# A helical minibinder against an actinomycete response regulator

The starting design is an 87-residue minibinder that lays two helices against a DNA-binding response regulator from Actinomycetes. Nothing here was measured: the structures are predictions, and every binding outcome is inferred from them.

Target sequence: MTIRVLICDQLPVIADGLRTILDAVPEIDVIGTTQNGMEAIVLVRTLRPDVVVTDLDLQTISGLELIRRLGKEEDSPNVVVFTASHSDKTVSDVLHAGASCLLGKAASPQELITAIQAAAAGQTLLAPSVAERLVRWFRAQPEPQEPVACPEVTELTPREREVTRMVALGMSTEEVASELIIGEATVRTHLYRVRTKLGVRDRAELVSLAYRTGLIHSADRPAFGGDRALQAS

Starting binder sequence: SKEELERELERLRAEADRLYGRISALIEEVQRLKRELAEARARGASEEEIREIEEERAEKQRELWAAQQEMNKILLRISEVEEKIAQ

Predicted structure:
């Protein structure tokens, strides 16, 4: 099975370069490129890619607006944002819009390939540096003196609460599955139910709600790679 | 000063033009090596020959990736300088 990828970048030579690099990966099939955000919507509908890799600067509409529009489509592709612009606000905006992953253009080719593969598998990939920046941005907000009451949080099962906390702290579905000793499909089912119960549409909303309701605290450390710290180097 | 910013913008645009040409050339080279690899495999070339072609392709791909990263830095800097001049 190959992952069908659409590449969106305002500069044709960059889109062509990305295609050239990704074509070397047997599991990836770049089925189109475009520089135009409105054209990308048409291509998604006609070509049905599994993953869209996009910059934020596109012709006609921005990449951010593209992500928002694609999120309203049934069976929409998962989106990997690959951009040079990655301020803390950009990270929040992109995740809020519904992107599966955000990579800076300083990322390695392998990091891009990994993000495409994770997005195709329905995973939300939050690189440790991105997760740390999101937590740092959130910590810079005024901390509530009292947790905001949210009745829907009391309707989460204990397992749903555990999954929510881990994801809000930056863990991937694979990491959560490993930590809880359950399948990744089970983690995704829990996340679907959590999103439905809480009425949140993206990771930024989930992080914000988790902080405001007391599921996580500003002193909590992001849980990047659990046991990976013992093996990371 | 505004004059200094405009000089920097001119230099950045010239560098972007050079990188555009270099990226285009690297794309062509990687594609040529991919065709060479396919032809070598079709004629049953030795594993040594296959490996040598693959190594050269991988090197050019690393060069292509690096040139694209440099182009993205230049484009971001151009945008920053243009914004400052417009103020």
């Amino acid at each position: 099975m190959t992952i069908r990828v659409l590449i969106c970048d305002q500069l044709p030579v960059i889109a062509d370069g990305l295609r050239t690099i990704l074509d070397a990966v047997p599991e990836i099939d770049v089925i189109g490129t475009t520089q135009n955000g409105m054209e990308a919507i048409v291509l998604v509908r006609t070509l049905r890619p599994d993953v869209v890799v996009t910059d934020l600067d596109l012709q006609t509409i921005s990449g951010l607006e593209l992500i928002r529009r694609l999120g309203k489509e049934e069976d929409s592709p998962n989106v990997v944002v690959f951009t040079a612009s990655h301020s803390d606000k950009t990270v929040s905006d992109v995740l809020h819009a519904g992107a599966s992953c955000l990579l800076g253009k300083a990322a390695s080719p392998q990091e891009l390939i990994t993000a495409i593969q994770a997005a195709a598998a329905g995973q939300t990939l939050l690189a440790p540096s991105v997760a740390e920046r999101l937590v740092r941005w959130f910590r810079a907000q005024p901390e509530p003196q009292e947790p905001v009451a949210c009745p829907e949080v009391t309707e989460l099962t204990p397992r749903e609460r555990e999954v929510t906390r881990m994801v809000a702290l930056g863990m991937s579905t694979e990491e959560v599955a490993s930590e809880l000793i359950i399948g990744e499909a089970t983690v995704r089912t829990h996340l679907y139910r959590v999103r439905t119960k809480l009425g949140v549409r993206d990771r930024a909303e989930l992080v914000s709600l988790a902080y405001r309701t007391g599921l996580i605290h500003s002193a909590d450390r992001p849980a990047f790679g659990g046991d990976r710290a013992l093996q990371a180097s | 000063s505004k004059e200094e910013l405009e000089r920097e913008l001119e230099r950045l645009r010239a560098e972007a033009d050079r990188l555009y040409g270099r990226i285009s050339a690297l794309i062509e080279e990687v594609q040529r090596l991919k065709r060479e690899l396919a032809e070598a495999r079709a004629r049953g070339a030795s594993e040594e020959e296959i490996r040598e072609i693959e190594e050269e392709r991988a090197e050019k791909q690393r060069e292509l990736w690096a040139a694209q990263q440099e182009m993205n830095k230049i484009l971001l800097r151009i945008s920053e300088v243009e914004e400052k001049i417009a103020q």

Binder helix 1 runs along a target helix, with Tyr20 and Ile23 on the target's Val13, Ile27 on its Asp16 and Gly17, and Val30 and Lys34 at its Thr20. Binder helix 2 meets the same target helix through Leu64, Gln68 and Met71, and reaches the neighbouring loops through Gln69, Asn72 and Leu75. Its Trp65 sits in a pocket formed by the target's Ile21, Phe82, Ala107, Ser108, Pro109 and Leu112.

Each step mutates the current lead, the best design so far, and is judged against it.

## The Ile21 pocket and the Val13 patch

Carrying W65Y, the binder is predicted to be severely impaired in binding relative to the starting design. The variant has no reliable pose, so only the old contacts can guide us. The binder's Trp65 spans the pocket and hydrogen-bonds to the backbone of target Ala107. Tyrosine has a smaller ring system and its donor lies elsewhere, so it probably cannot fill the space in the same way. Trp65 stays.

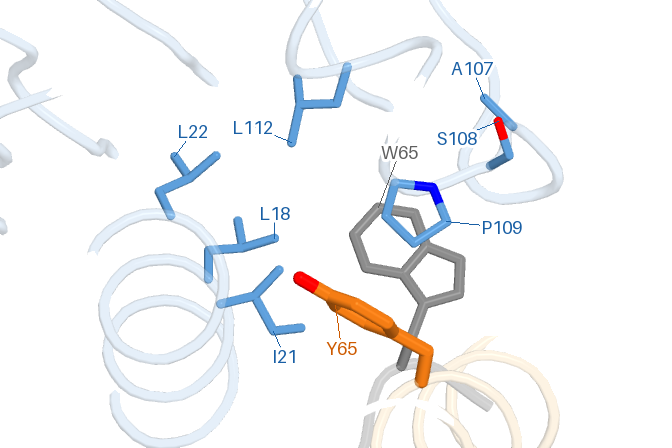
W65Y laid onto the earlier design's pose near target Ile21, Ala107, Pro109 and Leu112, with the old side chain gray, the new one orange and target residues blue. The close-ups each come from a single predicted structure, whose polar contacts are dashed; the text counts only contacts that most of the models share.

Y20H makes predicted binding stronger. On binder helix 1, histidine rests against target Val13 just as tyrosine does, while the binder's Met71 loses touch with target Leu11. A smaller ring evidently suffices here, but the contacts do not explain the gain. This variant becomes the current lead.

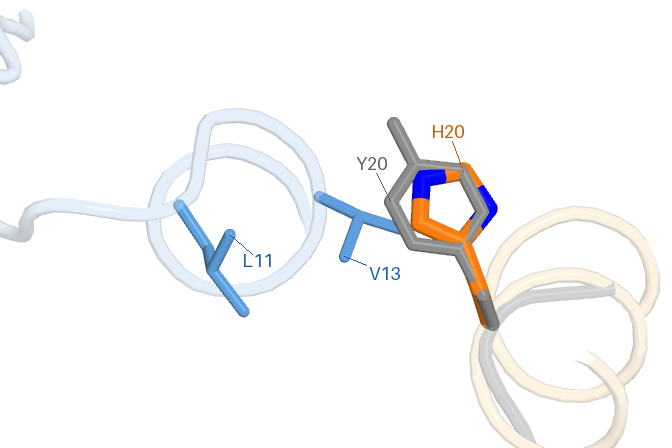
Y20H beside target Leu11 and Val13.

## Around Phe82 and the Lys105 loop

For the N72K variant, the modelled interface binds far worse. In the current lead, Asn72 on binder helix 2 only grazes target Phe82 and Ala84, and with lysine there is no dependable pose to inspect. A long, charged side chain may be hard to accommodate in this version of the interface, though that is conjecture. The mutation is not kept.

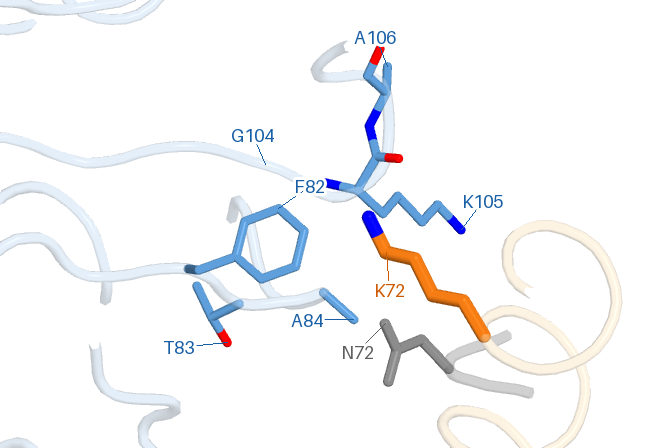
N72K laid onto the earlier design's pose, near target Phe82, Ala84 and Lys105.

The Q69V variant is expected to bind about as strongly as the current lead. The binder's Gln69 hydrogen-bonds to the backbone of target Lys105; valine cannot, and leans on target Ala106 instead. Meanwhile the binder's Asn72 gains contact with Lys105 and its Lys73 loses it. The hydrogen bond looks replaceable, but the exchange brings no advantage and the lead is unchanged.

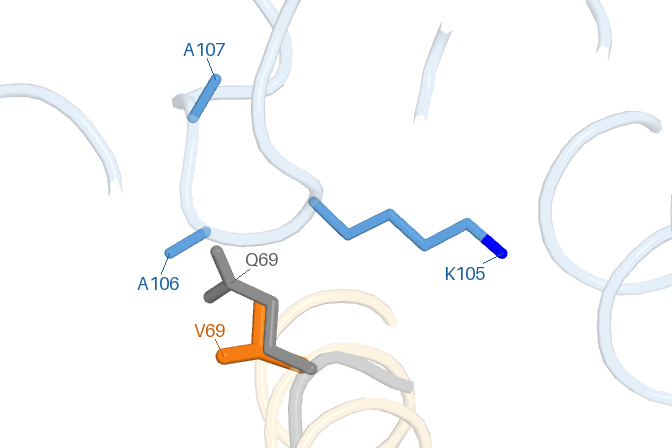
Q69V beside target Lys105, Ala106 and Ala107.

## The helical face from Val13 to Ala24 and its pocket

With R57Y, Q61L and I74A together, the binder improves in predicted binding. Arg57 and Gln61 on binder helix 2 only brush the target, whereas Tyr57 settles on target Ala24, and Leu61 on Ile21 and Ala24. Position 74 makes no steady contact before or after. Covering a nonpolar patch with less polar side chains is a plausible explanation, but no one mutation can be credited. All three are carried forward.

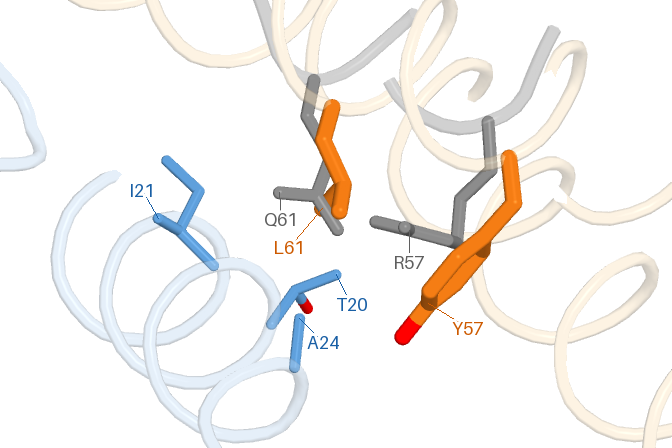
Q61L and R57Y beside target Thr20, Ile21 and Ala24.

Combining I23Q, L61F and Q68L makes computed binding much weaker, and leaves no trustworthy pose. In the lead, the binder's Ile23 covers target Val13, Leu61 covers Ile21 and Ala24, and Gln68 lies on Ile14 and Gly17 while hydrogen-bonding to the backbone of Gly17 and Leu18. Added polarity at 23, extra bulk at 61 or the changed shape and chemistry at 68 could each contribute. The set is dropped.

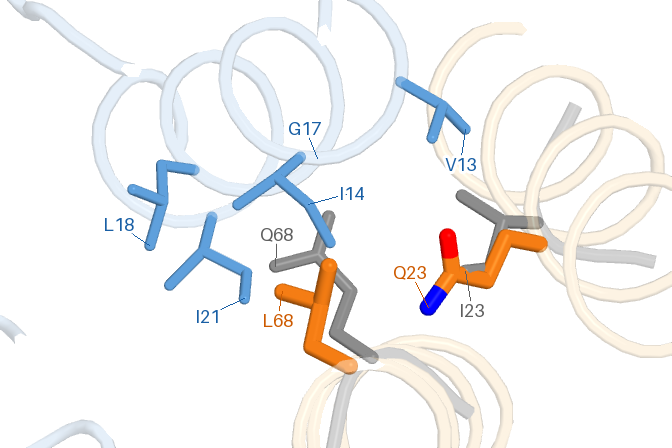
Q68L and I23Q with target Val13, Ile14, Gly17, Leu18 and Ile21.

For W65M, the predicted interface binds far worse. The binder's methionine still reaches target Ile21, Phe82, Pro109 and Leu112, but not Ser108. Its neighbours shift too: Gln68 trades its hydrogen bond to the target's Leu18 backbone for one to Ile14, and Gln69 loses its bond to Lys105. Taken with the tyrosine result, this suggests that the pocket needs the broad, rigid indole, and that being hydrophobic or aromatic is not enough. The lead keeps Trp65.

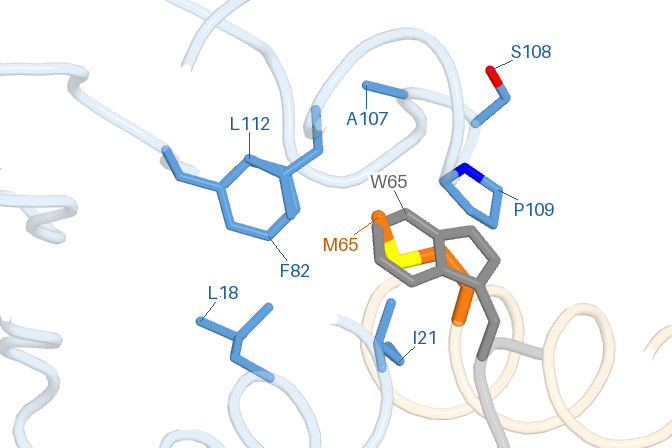
W65M among target Ile21, Phe82, Ser108, Pro109 and Leu112.

The variant with L61G and L64F is expected to bind much less strongly than the current lead, and it finds no convincing pose. Glycine removes the binder side chain covering target Ile21 and Ala24, and tends to destabilize a helix. The binder's Leu64 fits against target Gly17, Thr20 and Ile21, where the helices approach closely and phenylalanine may be too large. Either change could be responsible, and neither is kept.

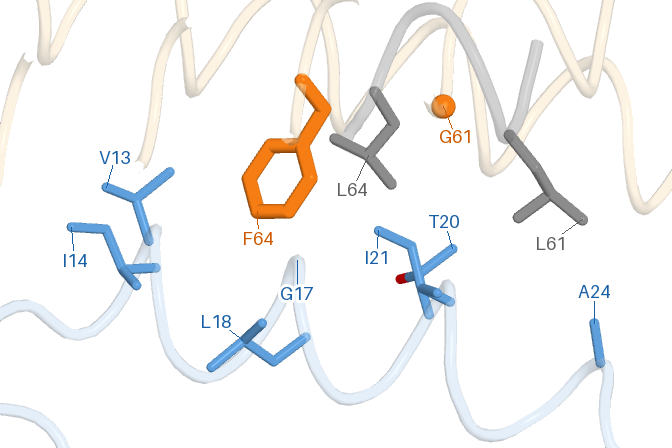
L64F and L61G facing target Gly17, Thr20, Ile21 and Ala24.

Carrying K34R, L64V and Q69E, the binder is greatly impaired in modelled binding. Its Arg34 gains a salt bridge to target Asp23, which lysine only skims, and a hydrogen bond to the Thr20 backbone. But Val64 keeps only Gly17 and Ile21, with the binder's Leu61 now touching Thr20 in its place, and Glu69 loses the hydrogen bond to the target's Lys105 backbone. Since Q69V gives up that bond harmlessly, the shorter side chain at 64 or the new charge at 69 seems the likelier cost. The new salt bridge does not rescue the combination, and the lead stands.

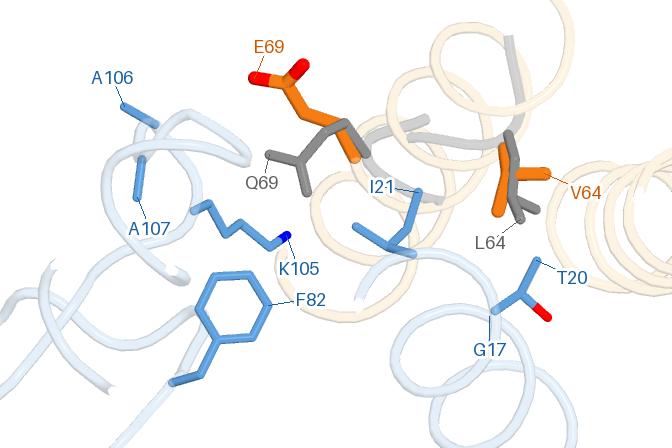
L64V and Q69E with target Gly17, Thr20, Ile21, Lys105 and Ala106.

Together, Q31K and Q68I make predicted binding stronger. Binder position 31 hardly reaches target Thr20 with either side chain. Ile68 keeps the contact with target Gly17 but gives up glutamine's backbone hydrogen bonds and its contact with Ile14, while the binder's Lys34 gains a hydrogen bond to the backbone of target Asp23. A compact nonpolar residue may suit the surface over Gly17, although the contacts do not clearly account for the gain or separate the two mutations. Both join the lead.

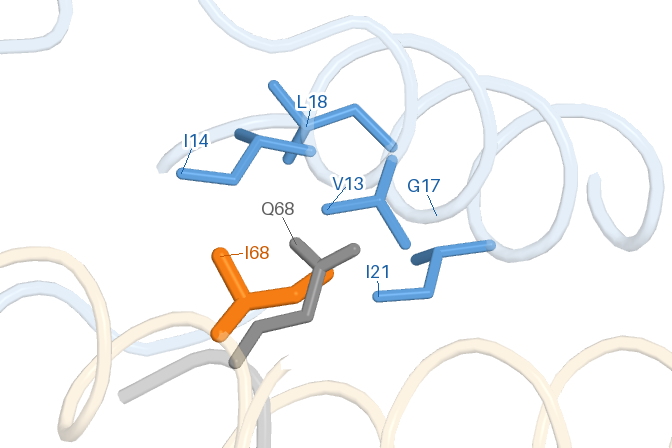
Q68I beside target Ile14, Gly17 and Leu18.

## The region between Asp9 and Lys105

For the variant pairing Q69V with N72K, the computed interface binds better. The binder's Val69 keeps contact with target Lys105, without the hydrogen bond. Where Asn72 makes only glancing contact, Lys72 lays its aliphatic stem along target Ile14 and Phe82, hydrogen-bonds to the Phe82 backbone, and forms salt bridges with Asp9 and Asp55. The binder's Trp65 also picks up target Leu18, and its Leu75 picks up Gln10. Both mutations are carried forward.

On an earlier lead, N72K alone is strongly unfavorable and Q69V alone is neutral. Lysine's chemistry suits this acidic site, but it apparently needs the right surroundings. Val69, the mutations adopted in between, such as Ile68, or both may supply them.

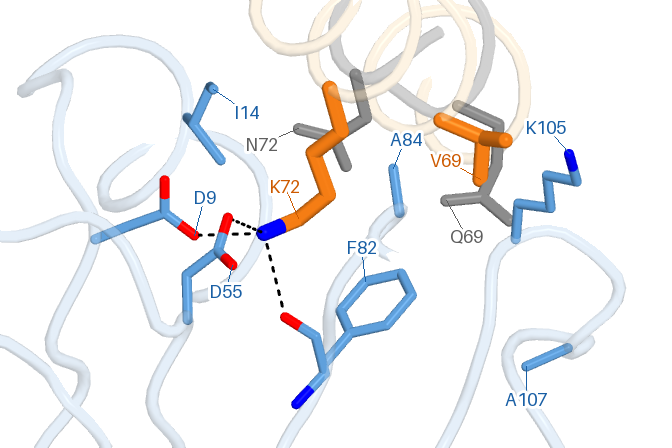
N72K and Q69V with target Asp9, Ile14, Asp55, Phe82 and Lys105.

## The rim along Thr20 and Ala24

The Y57M variant is predicted to bind about as strongly as the current lead. Methionine at this binder position loses tyrosine's contact with target Ala24, while the binder's Leu61 gains one with Thr20. The Ala24 contact seems to contribute little at this stage. Tyr57 is retained.

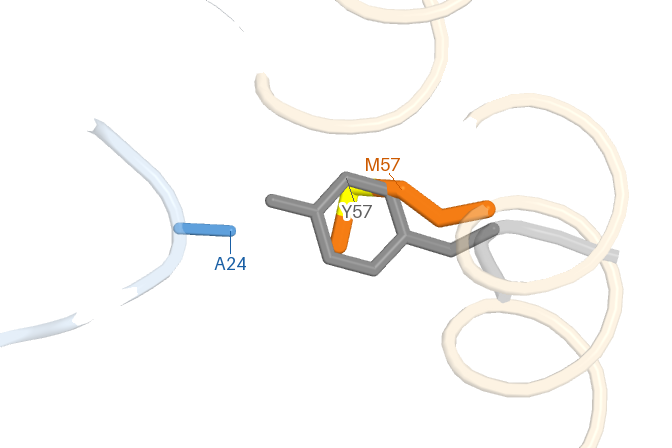
Y57M near target Ala24.

With I27V and L61D, the binder is essentially unchanged in predicted binding. Its Val27 touches target Thr20, where isoleucine lies on Asp16 and Gly17, and Asp61 keeps only a faint contact with Ile21 in place of leucine's packing. Tolerating a charge suggests that position 61 is fairly exposed and not essential in this lead, though the two changes could offset each other. Neither is adopted.

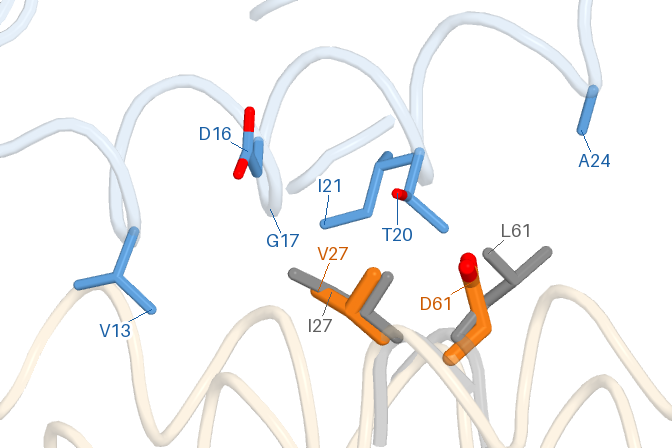
I27V and L61D along target Asp16, Gly17, Thr20 and Ile21.

I27Y makes modelled binding weaker. Like valine, tyrosine at this binder position leaves target Asp16 and Gly17 for Thr20, so that shift alone is unlikely to explain the loss. More probably the large ring fits poorly between the closely spaced helices. Ile27 stays.

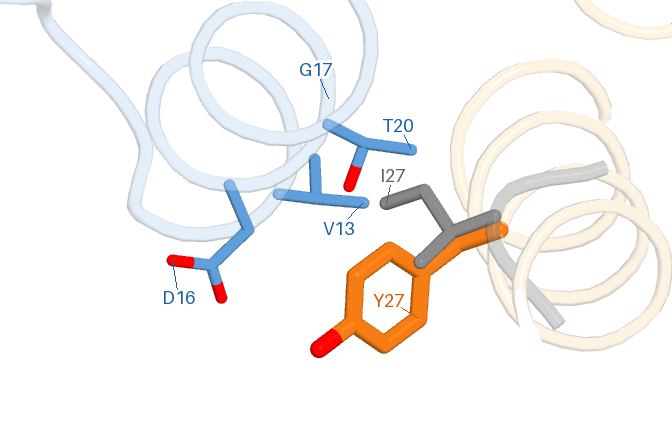
I27Y beside target Asp16, Gly17 and Thr20.

For V30Q with Y57V, the predicted interface binds no differently to speak of. The binder's Gln30 rests on target Thr20 as valine does, and Val57 makes no lasting contact in place of tyrosine's with Ala24. Both positions appear permissive, as one might expect at a rim, and the lead is unchanged.

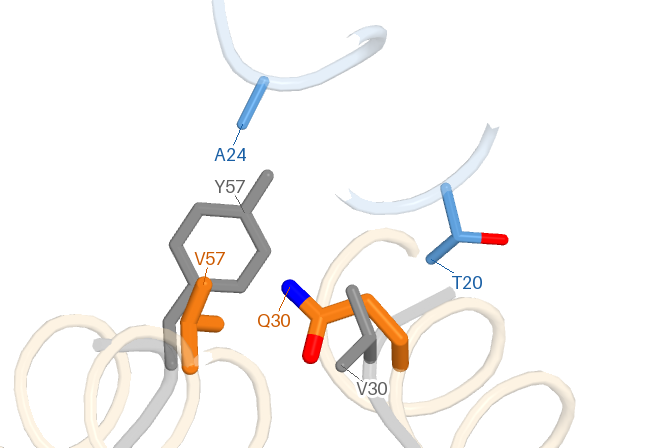
V30Q and Y57V near target Thr20 and Ala24.

## The complex as a whole

The best design carries Y20H, Q31K, R57Y, Q61L, Q68I, Q69V, N72K and I74A. It is predicted to bind far better than the starting design, with a confidently modelled interface.

Final binder sequence: SKEELERELERLRAEADRLHGRISALIEEVKRLKRELAEARARGASEEEIREIEEEYAEKLRELWAAIVEMKKALLRISEVEEKIAQ

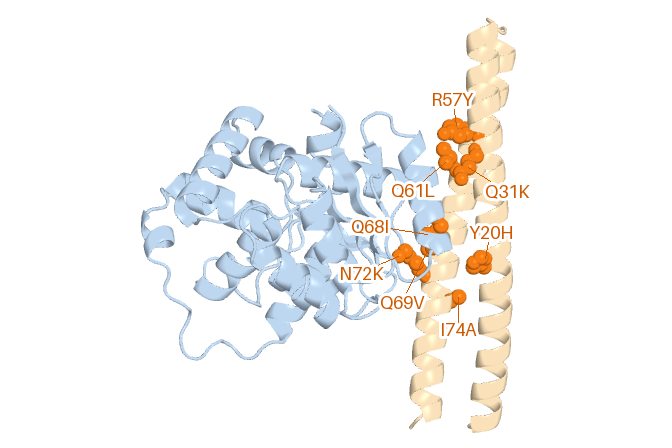
The whole final complex, with the target pale blue, the binder pale orange and side chains that differ from the start as orange spheres.

The predictions favor tryptophan at binder position 65, filling the pocket around target Ile21, Phe82, Pro109 and Leu112; tyrosine and methionine are both costly. Along the target helix they favor moderately sized aliphatic residues, with Ile23 on Val13 and Ile27, Leu64 and Ile68 around Gly17, plus histidine over tyrosine at 20. Lysine at 72 is favored for reaching target Asp9 and Asp55, but only in the later design, alongside Val69 and Ile68.

Binder positions 30 and 57 allow more freedom, and 61 tolerates aspartate in the one pairing tried. The predictions argue against a large ring at 27 and, less certainly because other mutations come with them, against phenylalanine or valine at 64. They also caution against judging by polar contacts alone, since a design can gain a salt bridge and fare much worse, or shed hydrogen bonds and improve.